The target is a bacterial PhnB-like domain-containing protein.

Target sequence: MAQMSTCLWFATEAQEAAEFYCSIFPDSRVRAVDPSPIDTPGPQAGDVLTVEFELDGRLFVALNGGASPEYTDAVSLEIRCDTQKELDHYWDRLLAGGGREVQCGWLIDRYGVRWQVTPHMLYDLARGDDPEAARRAFTAMMSMVKLDVATLEAAARGD

Starting minibinder sequence: GLEDVDFEKLYNEAKEIVKNGIDKKIIEQVMDLADSYFEKAGFDAFASVSEDGLSVTIAAFADDGEQVWFDVEVNQ

Co-folded model of the target and the binder:
Amino acid sequence: MAQMSTCLWFATEAQEAAEFYCSIFPDSRVRAVDPSPIDTPGPQAGDVLTVEFELDGRLFVALNGGASPEYTDAVSLEIRCDTQKELDHYWDRLLAGGGREVQCGWLIDRYGVRWQVTPHMLYDLARGDDPEAARRAFTAMMSMVKLDVATLEAAARGD
Amino acid sequence: GLEDVDFEKLYNEAKEIVKNGIDKKIIEQVMDLADSYFEKAGFDAFASVSEDGLSVTIAAFADDGEQVWFDVEVNQ
């Protein structure tokens, strides 16, 4: 069975970025720091080429590609949160050091990587048997930047 | 600091809370419990449910990025 990983491209910051993400996610660690065997447009031979790391049991690779990456909204990393405190934790820490707020729980971190920090209750509503509650919650979400669980719950109830 | 946190007592109390399963009410009780232990140490705590739904991760973070985390399993 093939092992899948998510590769994130950086100009030269691969190790710094891996350590940044591991400082935010519990149950995370850097697994390996691998030097380049050859000169590349990014690292010279012997310099860091890739860093393998895990976030919440998922395999990632940070790659030093030399040129600055161009991330888009077409691909994002989603964190589903059980509580507002968990949501606040990821939101605030992913934005640190030069991140940017977007809309509807989206943010762009200091490296340009796109994240969604989303409460589980929205998925529960979308999959539930009350389409009007889901409609109200999703409508409320459309006018938010950072998502607020209490506000979304109140909207779902019709408050 | 973390030296002021009784991790064994916290773990045992959290284990009692989750012994019969995890739902939204239970996760909030675990979060409140964890916060009561970590607040004095200067950490903000939260709890999250594992992907398989059989454990809760308690995690606590200080403003400087120092962290601690551990899992509490249902029915042990």
């Amino acid at each position: 069975m093939a092992q899948m990983s998510t590769c994130l491209w950086f100009a030269t910051e691969a190790q710094e970025a891996a350590e940044f993400y591991c400082s935010i996610f519990p149950d995370s660690r850097v697994r390996a720091v691998d030097p380049s065997p050859i000169d590349t447009p990014g690292p010279q031979a012997g310099d860091v080429l890739t860093v393998e790391f895990e976030l919440d049991g998922r395999l990632f690779v940070a790659l030093n590609g030399g040129a600055s990456p161009e991330y888009t909204d077409a691909v994002s990393l989603e964190i589903r949160c059980d509580t507002q405190k968990e949501l606040d934790h990821y939101w605030d820490r992913l934005l640190a050091g030069g991140g940017r707020e977007v809309q509807c729980g989206w943010l762009i971190d200091r490296y340009g990587v796109r994240w969604q920090v989303t409460p589980h209750m929205l998925y529960d509503l979308a999959r539930g048997d009350d389409p009007e509650a889901a409609r109200r919650a999703f409508t409320a979400m459309m006018s938010m930047v950072k998502l607020d669980v209490a506000t979304l719950e109140a909207a779902a109830r019709g408050d | 600091g973390l030296e002021d946190v009784d991790f064994e007592k916290l773990y045992n109390e959290a284990k009692e809370i989750v012994k019969n399963g995890i739902d939204k009410k239970i996760i909030e009780q675990v979060m409140d419990l964890a916060d009561s232990y970590f607040e004095k140490a200067g950490f903000d705590a939260f709890a999250s449910v594992s992907e398989d739904g059989l454990s809760v991760t308690i995690a606590a973070f200080a403003d400087d990025g120092e962290q601690v985390w551990f899992d509490v399993e249902v029915n042990q």

Every structure and outcome here is a computed prediction, not a laboratory measurement.

What does K24E+A45G+F61L+A62L do to the starting binder? Predicted binding is sharply reduced, and the mutant cannot be placed reliably on the target. Originally, binder K24 forms a salt bridge with target E153, and binder F61 rests against target I24, P26, H89 and R93. Reversing that charge and removing that ring are both plausible costs. The starting design remains the parent, the best design so far.

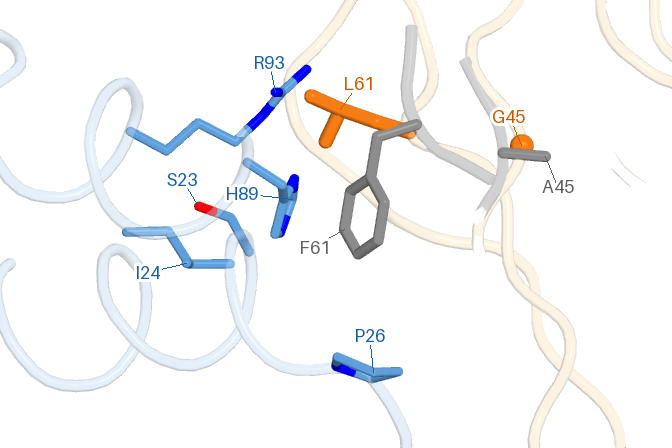
F61L and A45G overlaid on the parent's pose near target I24, P26, H89 and R93, with old side chains gray, new ones orange and target residues blue. Here and below, any dashes link polar atoms that lie close in one sampled model; the text counts only contacts that most of the models share.

How does M31E+D63E fare? Predicted binding is greatly improved. In the binder's second helix, E31 keeps methionine's packing against target T83 and K85 and adds a hydrogen bond to T83, while binder I27 gains contact with target D82. Loop residue 63 only grazes target R93 either way. Glutamate probably suits the polar patch around position 31, though neither substitution is tested alone. This mutant becomes the parent.

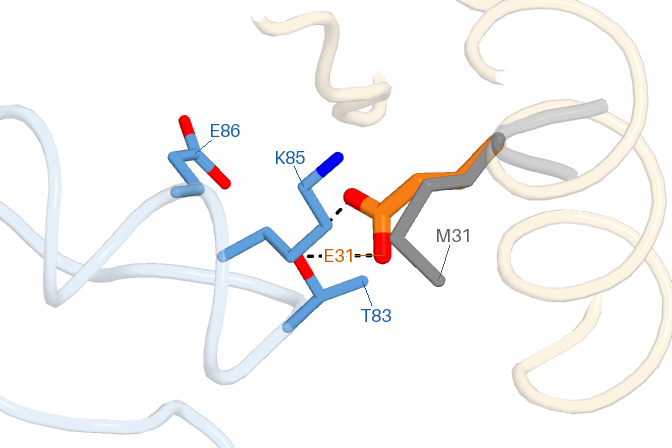
M31E beside target T83, K85 and E86.

What follows from K25E+E28Y+V49A+V68A? Predicted binding is improved, and all four substitutions pass into the parent. Binder Y28 lies against target T83, where E28 had no lasting contact. Binder A49 gives up valine's packing against target D82 but retains the backbone hydrogen bond, and positions 25 and 68 stay out of steady contact. The added aromatic surface is a likely, but unproven, contributor.

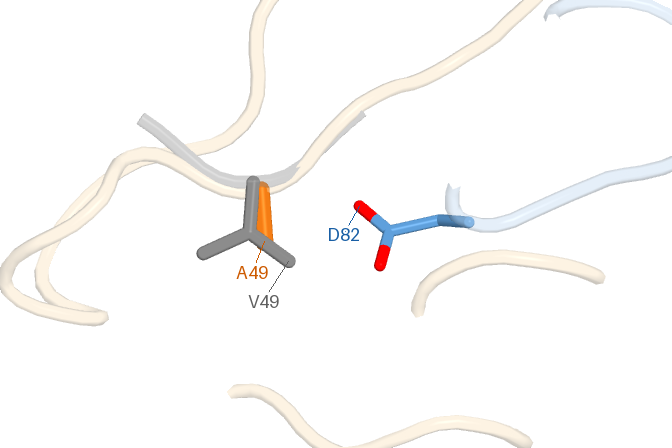
V49A beside target D82.

What about I27H+Y28N+A49K+F61E? Predicted binding is heavily reduced, with no dependable bound arrangement. In the parent, I27 and Y28 cover target D82 and T83, while F61 meets target I24, P26 and H89. All three become polar or charged, and a carboxylate beside isoleucine and proline seems especially unsuitable.

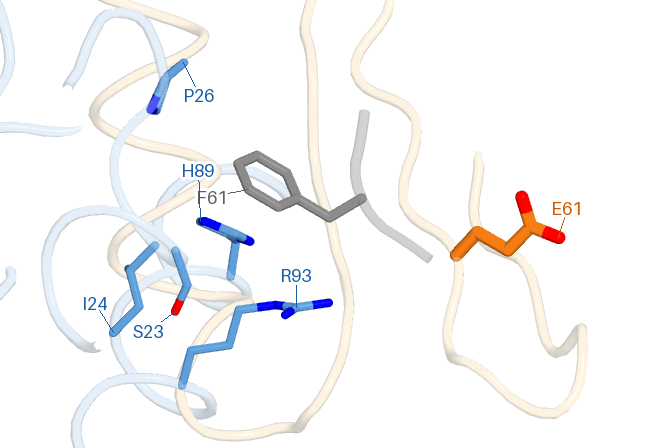
F61E overlaid on the parent's pose near target I24, P26, H89 and R93.

How does the parent respond to A41D+A45V+S48T+W69Y? Its predicted binding is reduced. Binder T48 adds a hydrogen bond to target D82, binder Y69 adds one to target D27, and binder D44 engages target H89 and R93. However, the backbone hydrogen bond from position 45 to target K85 disappears. That loss, or the smaller ring at 69, may outweigh the new polar contacts.

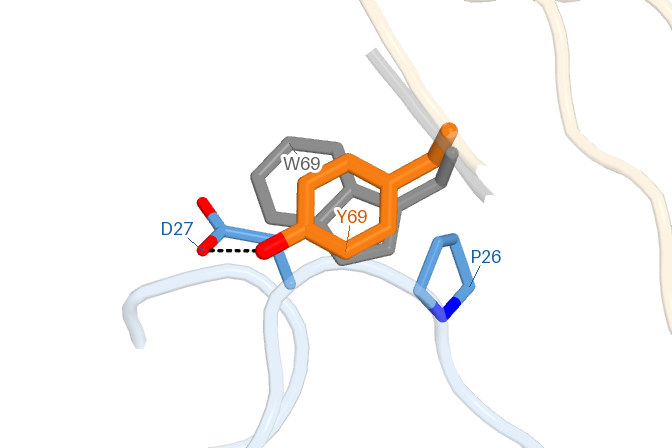
W69Y beside target P26 and D27.

What is the effect of F61S+Q67N? The pair reduces predicted binding. Binder S61 hydrogen bonds to target R93, and binder N67 to the backbone of target S23, but the phenyl ring's packing against target I24, P26 and H89 is gone. Small polar groups appear to be a poor exchange for that coverage.

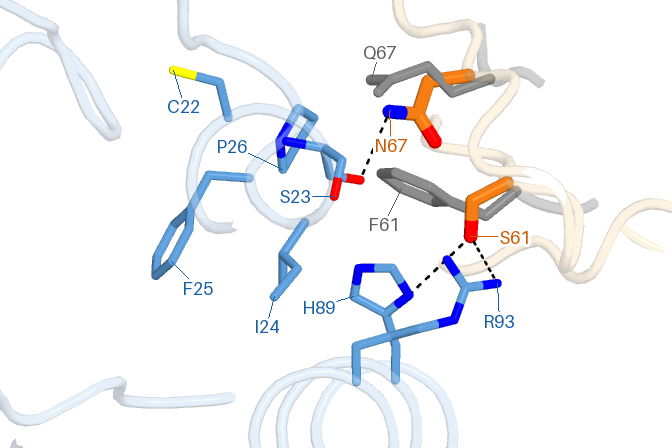
F61S and Q67N near target S23, I24, P26, H89 and R93.

Where does Y28L+E31R+F61H+E63I lead? Predicted binding is much reduced, and the mutant's placement is uncertain. Arginine puts a positive charge where binder E31 sat beside target K85, and histidine makes the ring at 61 more polar. Either could hurt, but their effects cannot be separated from the other substitutions.

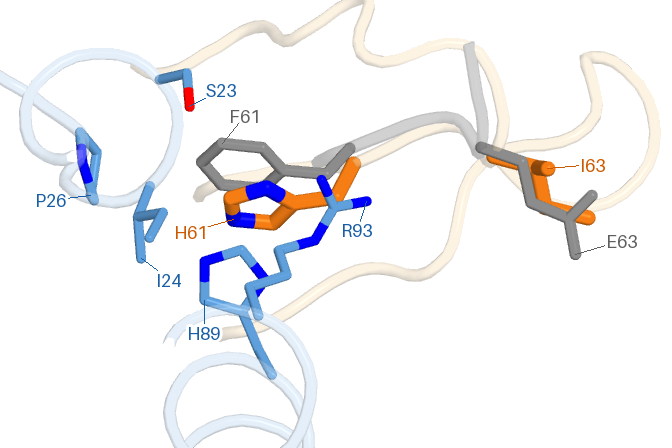
F61H and E63I overlaid on the parent's pose near target I24, P26, H89 and R93.

What happens with E31A+F46A? Predicted binding is severely reduced, and no trustworthy complex emerges. In the parent, F46 reaches from the first strand to target K85, E86, H89 and Y90, while E31 hydrogen bonds to target T83. Alanine's methyl group can do neither job, so the mutant probably loses two supports at once.

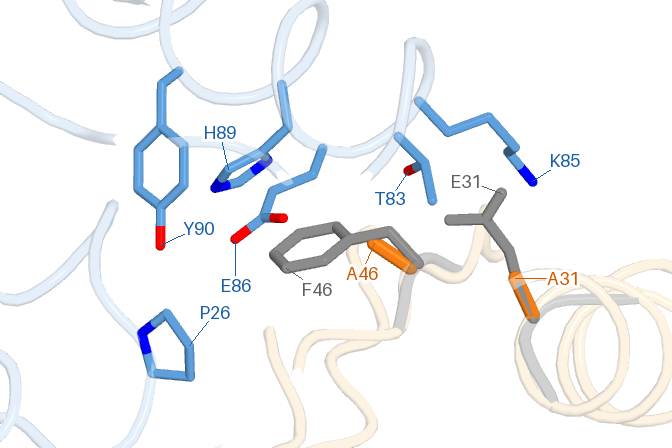
F46A and E31A overlaid on the parent's pose near target T83, K85, E86, H89 and Y90.

How does S48F+Q67M compare with the parent? It shows strongly reduced predicted binding. Binder F48 trades serine's hydrogen bond to target E86 for packing against target P26, D82 and E86, and binder M67 settles against target S23. Meanwhile, binder F46 loses contact with target Y90, suggesting that the new ring disturbs its neighbor on the strand.

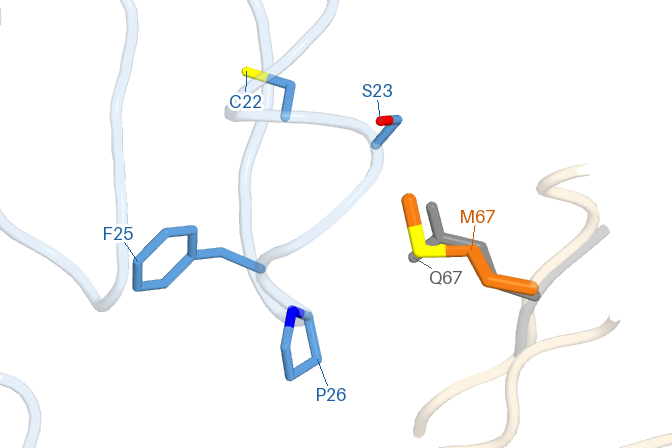
Q67M beside target C22, S23, F25 and P26.

What comes of E31L+D35Y+F61L+E63D? Predicted binding is greatly reduced, leaving no reliable pose to inspect. The parent's E31 hydrogen bonds to target T83, and its D35 forms a salt bridge with target K85. Neither replacement can reproduce its predecessor's interaction, and losing the ring at 61 may add to the cost.

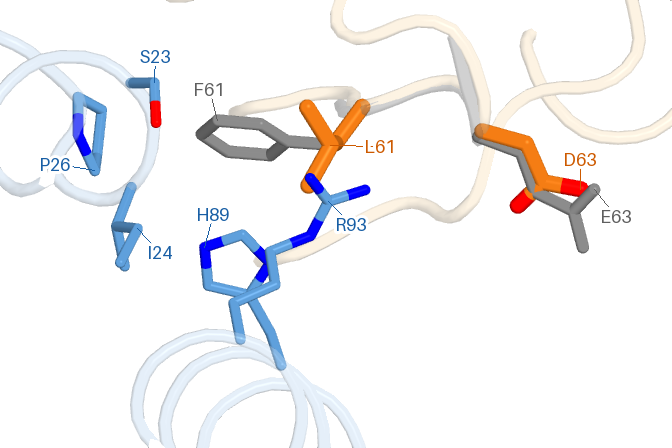
F61L and E63D overlaid on the parent's pose near target I24, P26, H89 and R93.

Does A47E+A62R make a difference? Yes, predicted binding is sharply reduced. Position 47 only skims target D82, T83 and E86 before and after, although glutamate brings another negative charge near those acids. Binder R62 loses alanine's backbone hydrogen bond to target R93, and binder E31 lets go of target T83. Repulsion between like charges at either substituted site is a possible cause.

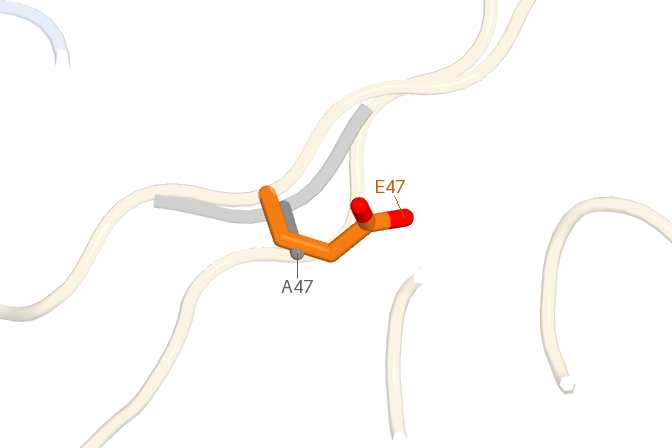
A47E, with no target residue near enough to be drawn.

What does E31D+F61M bring? Predicted binding is reduced by a wide margin. Binder D31 still reaches target T83 and adds a salt bridge to target K85, while binder M61 covers the ring's former patch plus target F25. Elsewhere, despite some further gains, binder D35 loses its salt bridge to target K85, and binder A45 and S48 lose their hydrogen bonds to target K85 and E86. Even conservative substitutions seem able to rearrange the wider polar network.

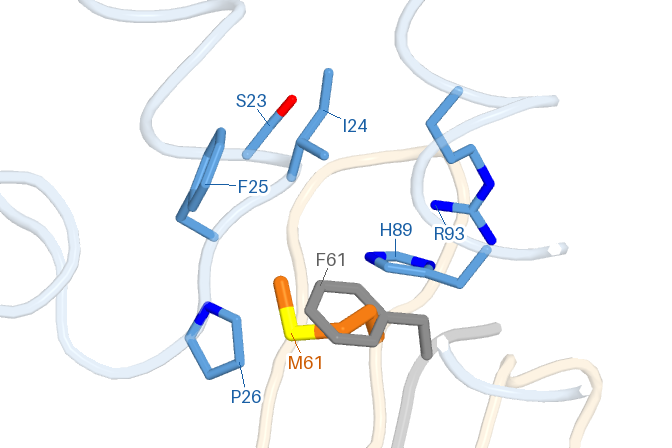
F61M among target I24, F25, P26, H89 and R93.

How does Y28L+S48F+F61Y+E63N turn out? This mutant's predicted binding is reduced. Binder L28 still touches target T83, and binder Y61 keeps the ring's packing while hydrogen bonding to the backbone of target I24. As in the earlier S48F mutant, position 48 loses its hydrogen bond to target E86 and binder F46 leaves target Y90, which casts suspicion on F48.

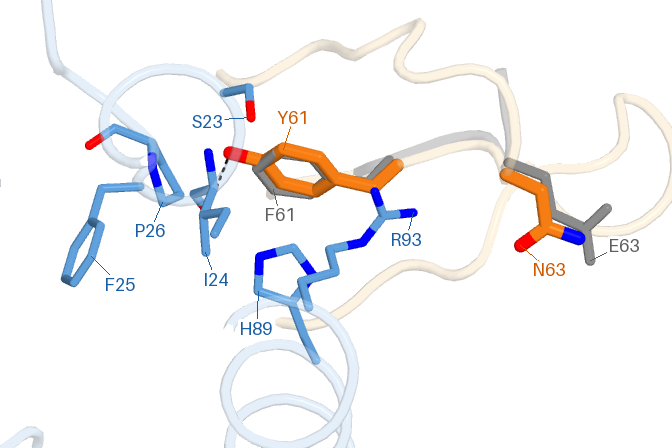
F61Y and E63N near target I24, P26, H89 and R93.

What about S48R+A62S? Predicted binding is essentially unchanged, so the parent is kept. Binder R48 exchanges the hydrogen bond to target E86 for a salt bridge with target D56 and packing against target D82 and E86. Binder S62 preserves the backbone bond to target R93. A large residue at 48 thus looks tolerable when it is flexible and complements the acidic surroundings.

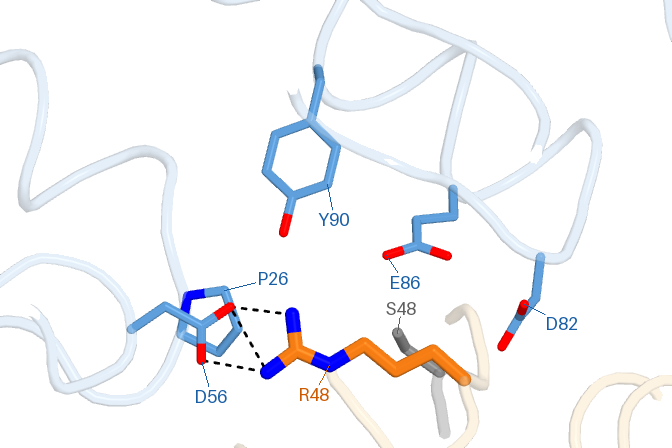
S48R among target P26, D56, D82, E86 and Y90.

What results from K24G+E31D+F46L+W69V? Predicted binding is heavily reduced, with no convincing placement on the target. Glycine cannot form binder K24's salt bridge to target E153, and aspartate shortens the acid at 31. Smaller aliphatic groups also replace the rings that cover target H89 and Y90, and target P26 and D27. Several losses probably combine.

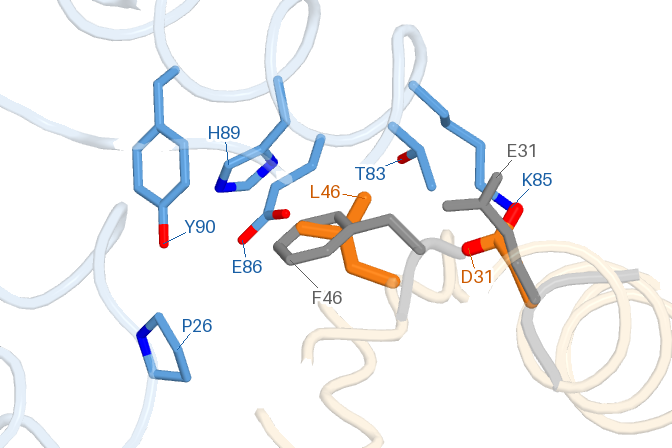
F46L and E31D near target T83, K85, E86, H89 and Y90.

How does E31Q+D35W behave? Its predicted binding is far reduced, and its bound position is unresolved. Both of the parent's acids contact target K85, and both become neutral. Glutamine can still form hydrogen bonds, so the missing charge or tryptophan's bulk is the likelier difficulty.

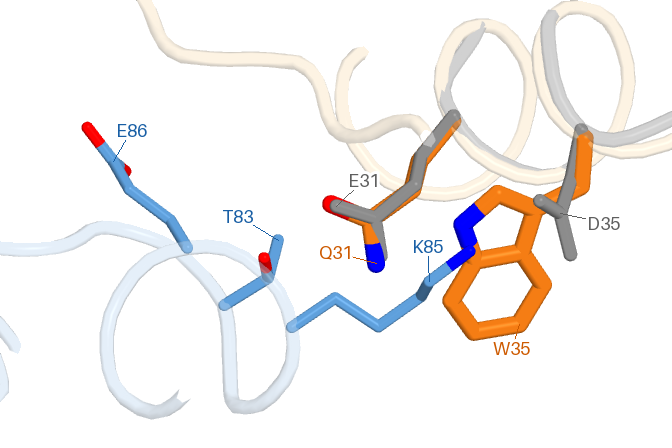
E31Q and D35W overlaid on the parent's pose near target T83, K85 and E86.

What does E8D+I27L+Y28E+A59L do? It strongly reduces predicted binding. Binder L27 contacts target D82 and T83, binder L59 still meets target P26, and position 8 has no steady partner. However, position 28 loses its hold on target T83, binder A45 its backbone bond to target K85, and binder F46 its contact with target Y90. The lost tyrosine may matter, as may extra bulk at 59 shifting the sheet.

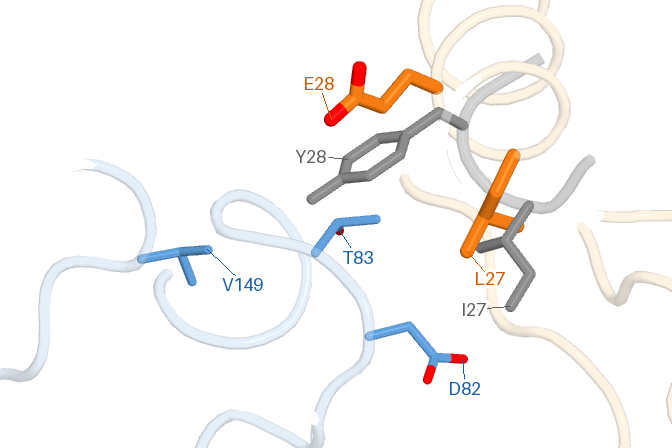
I27L and Y28E near target D82, T83 and V149.

What happens with A45Q+F46P+S48T+F61L? Predicted binding is severely reduced, and the complex is too uncertain to interpret. The binder gives up both phenyl rings that meet target H89. Proline also lacks a backbone NH and may distort the first strand, whose backbone hydrogen bonds to target K85 and D82 in the parent.

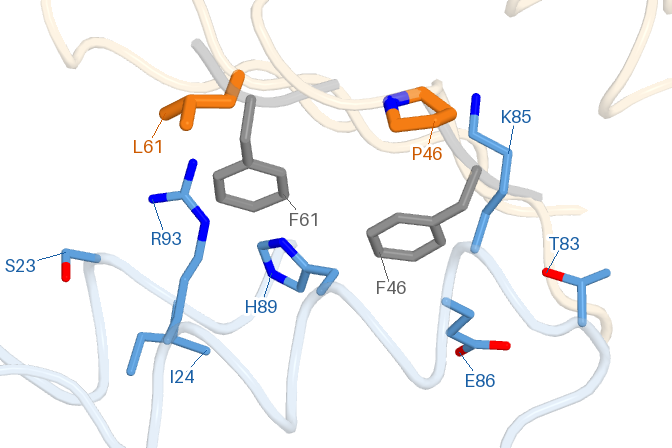
F46P and F61L overlaid on the parent's pose near target I24, K85, E86, H89 and R93.

The best design overall carries K25E+E28Y+M31E+V49A+D63E+V68A. Its predicted binding is greatly improved over the start, and its interface is modelled with confidence.

Final sequence: GLEDVDFEKLYNEAKEIVKNGIDKEIIYQVEDLADSYFEKAGFDAFASASEDGLSVTIAAFAEDGEQAWFDVEVNQ

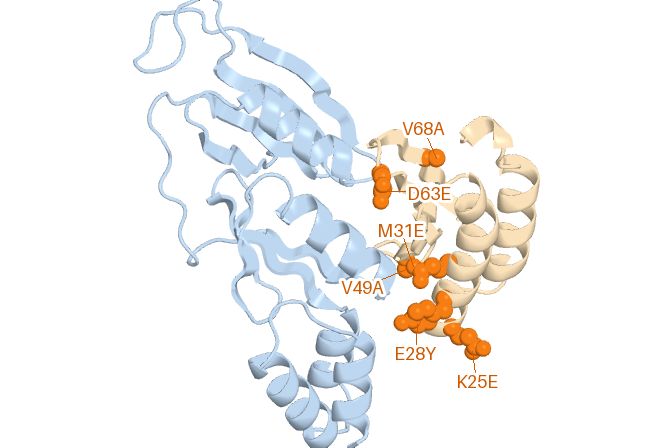
The final complex, with the target pale blue, the binder pale orange and side chains that differ from the start as orange spheres.

Against this target, the predictions favor aromatic residues on the binder's sheet: F46 against target K85, E86, H89 and Y90, F61 against target I24, P26 and H89, and W69 against target P26 and D27. On the binder's second helix, they favor acids at 31 and 35 facing the target's T83 and K85 patch, lysine at 24 opposite target E153, and the packing surfaces of I27 and Y28 over target D82 and T83.

Small residues appear to suit the remaining strand contacts: binder A45, A49 and A62 make backbone hydrogen bonds to target K85, D82 and R93, and binder A59 sits against target P26. Position 48 suits serine, although arginine is tolerated alongside S62. The predictions argue against removing the aromatic rings, neutralizing the acids near target K85, placing phenylalanine at 48, or bringing like charges together. Because every mutant combines substitutions, these preferences are inferences, but added contacts repeatedly fail to improve predicted binding when existing ones are lost along the strands.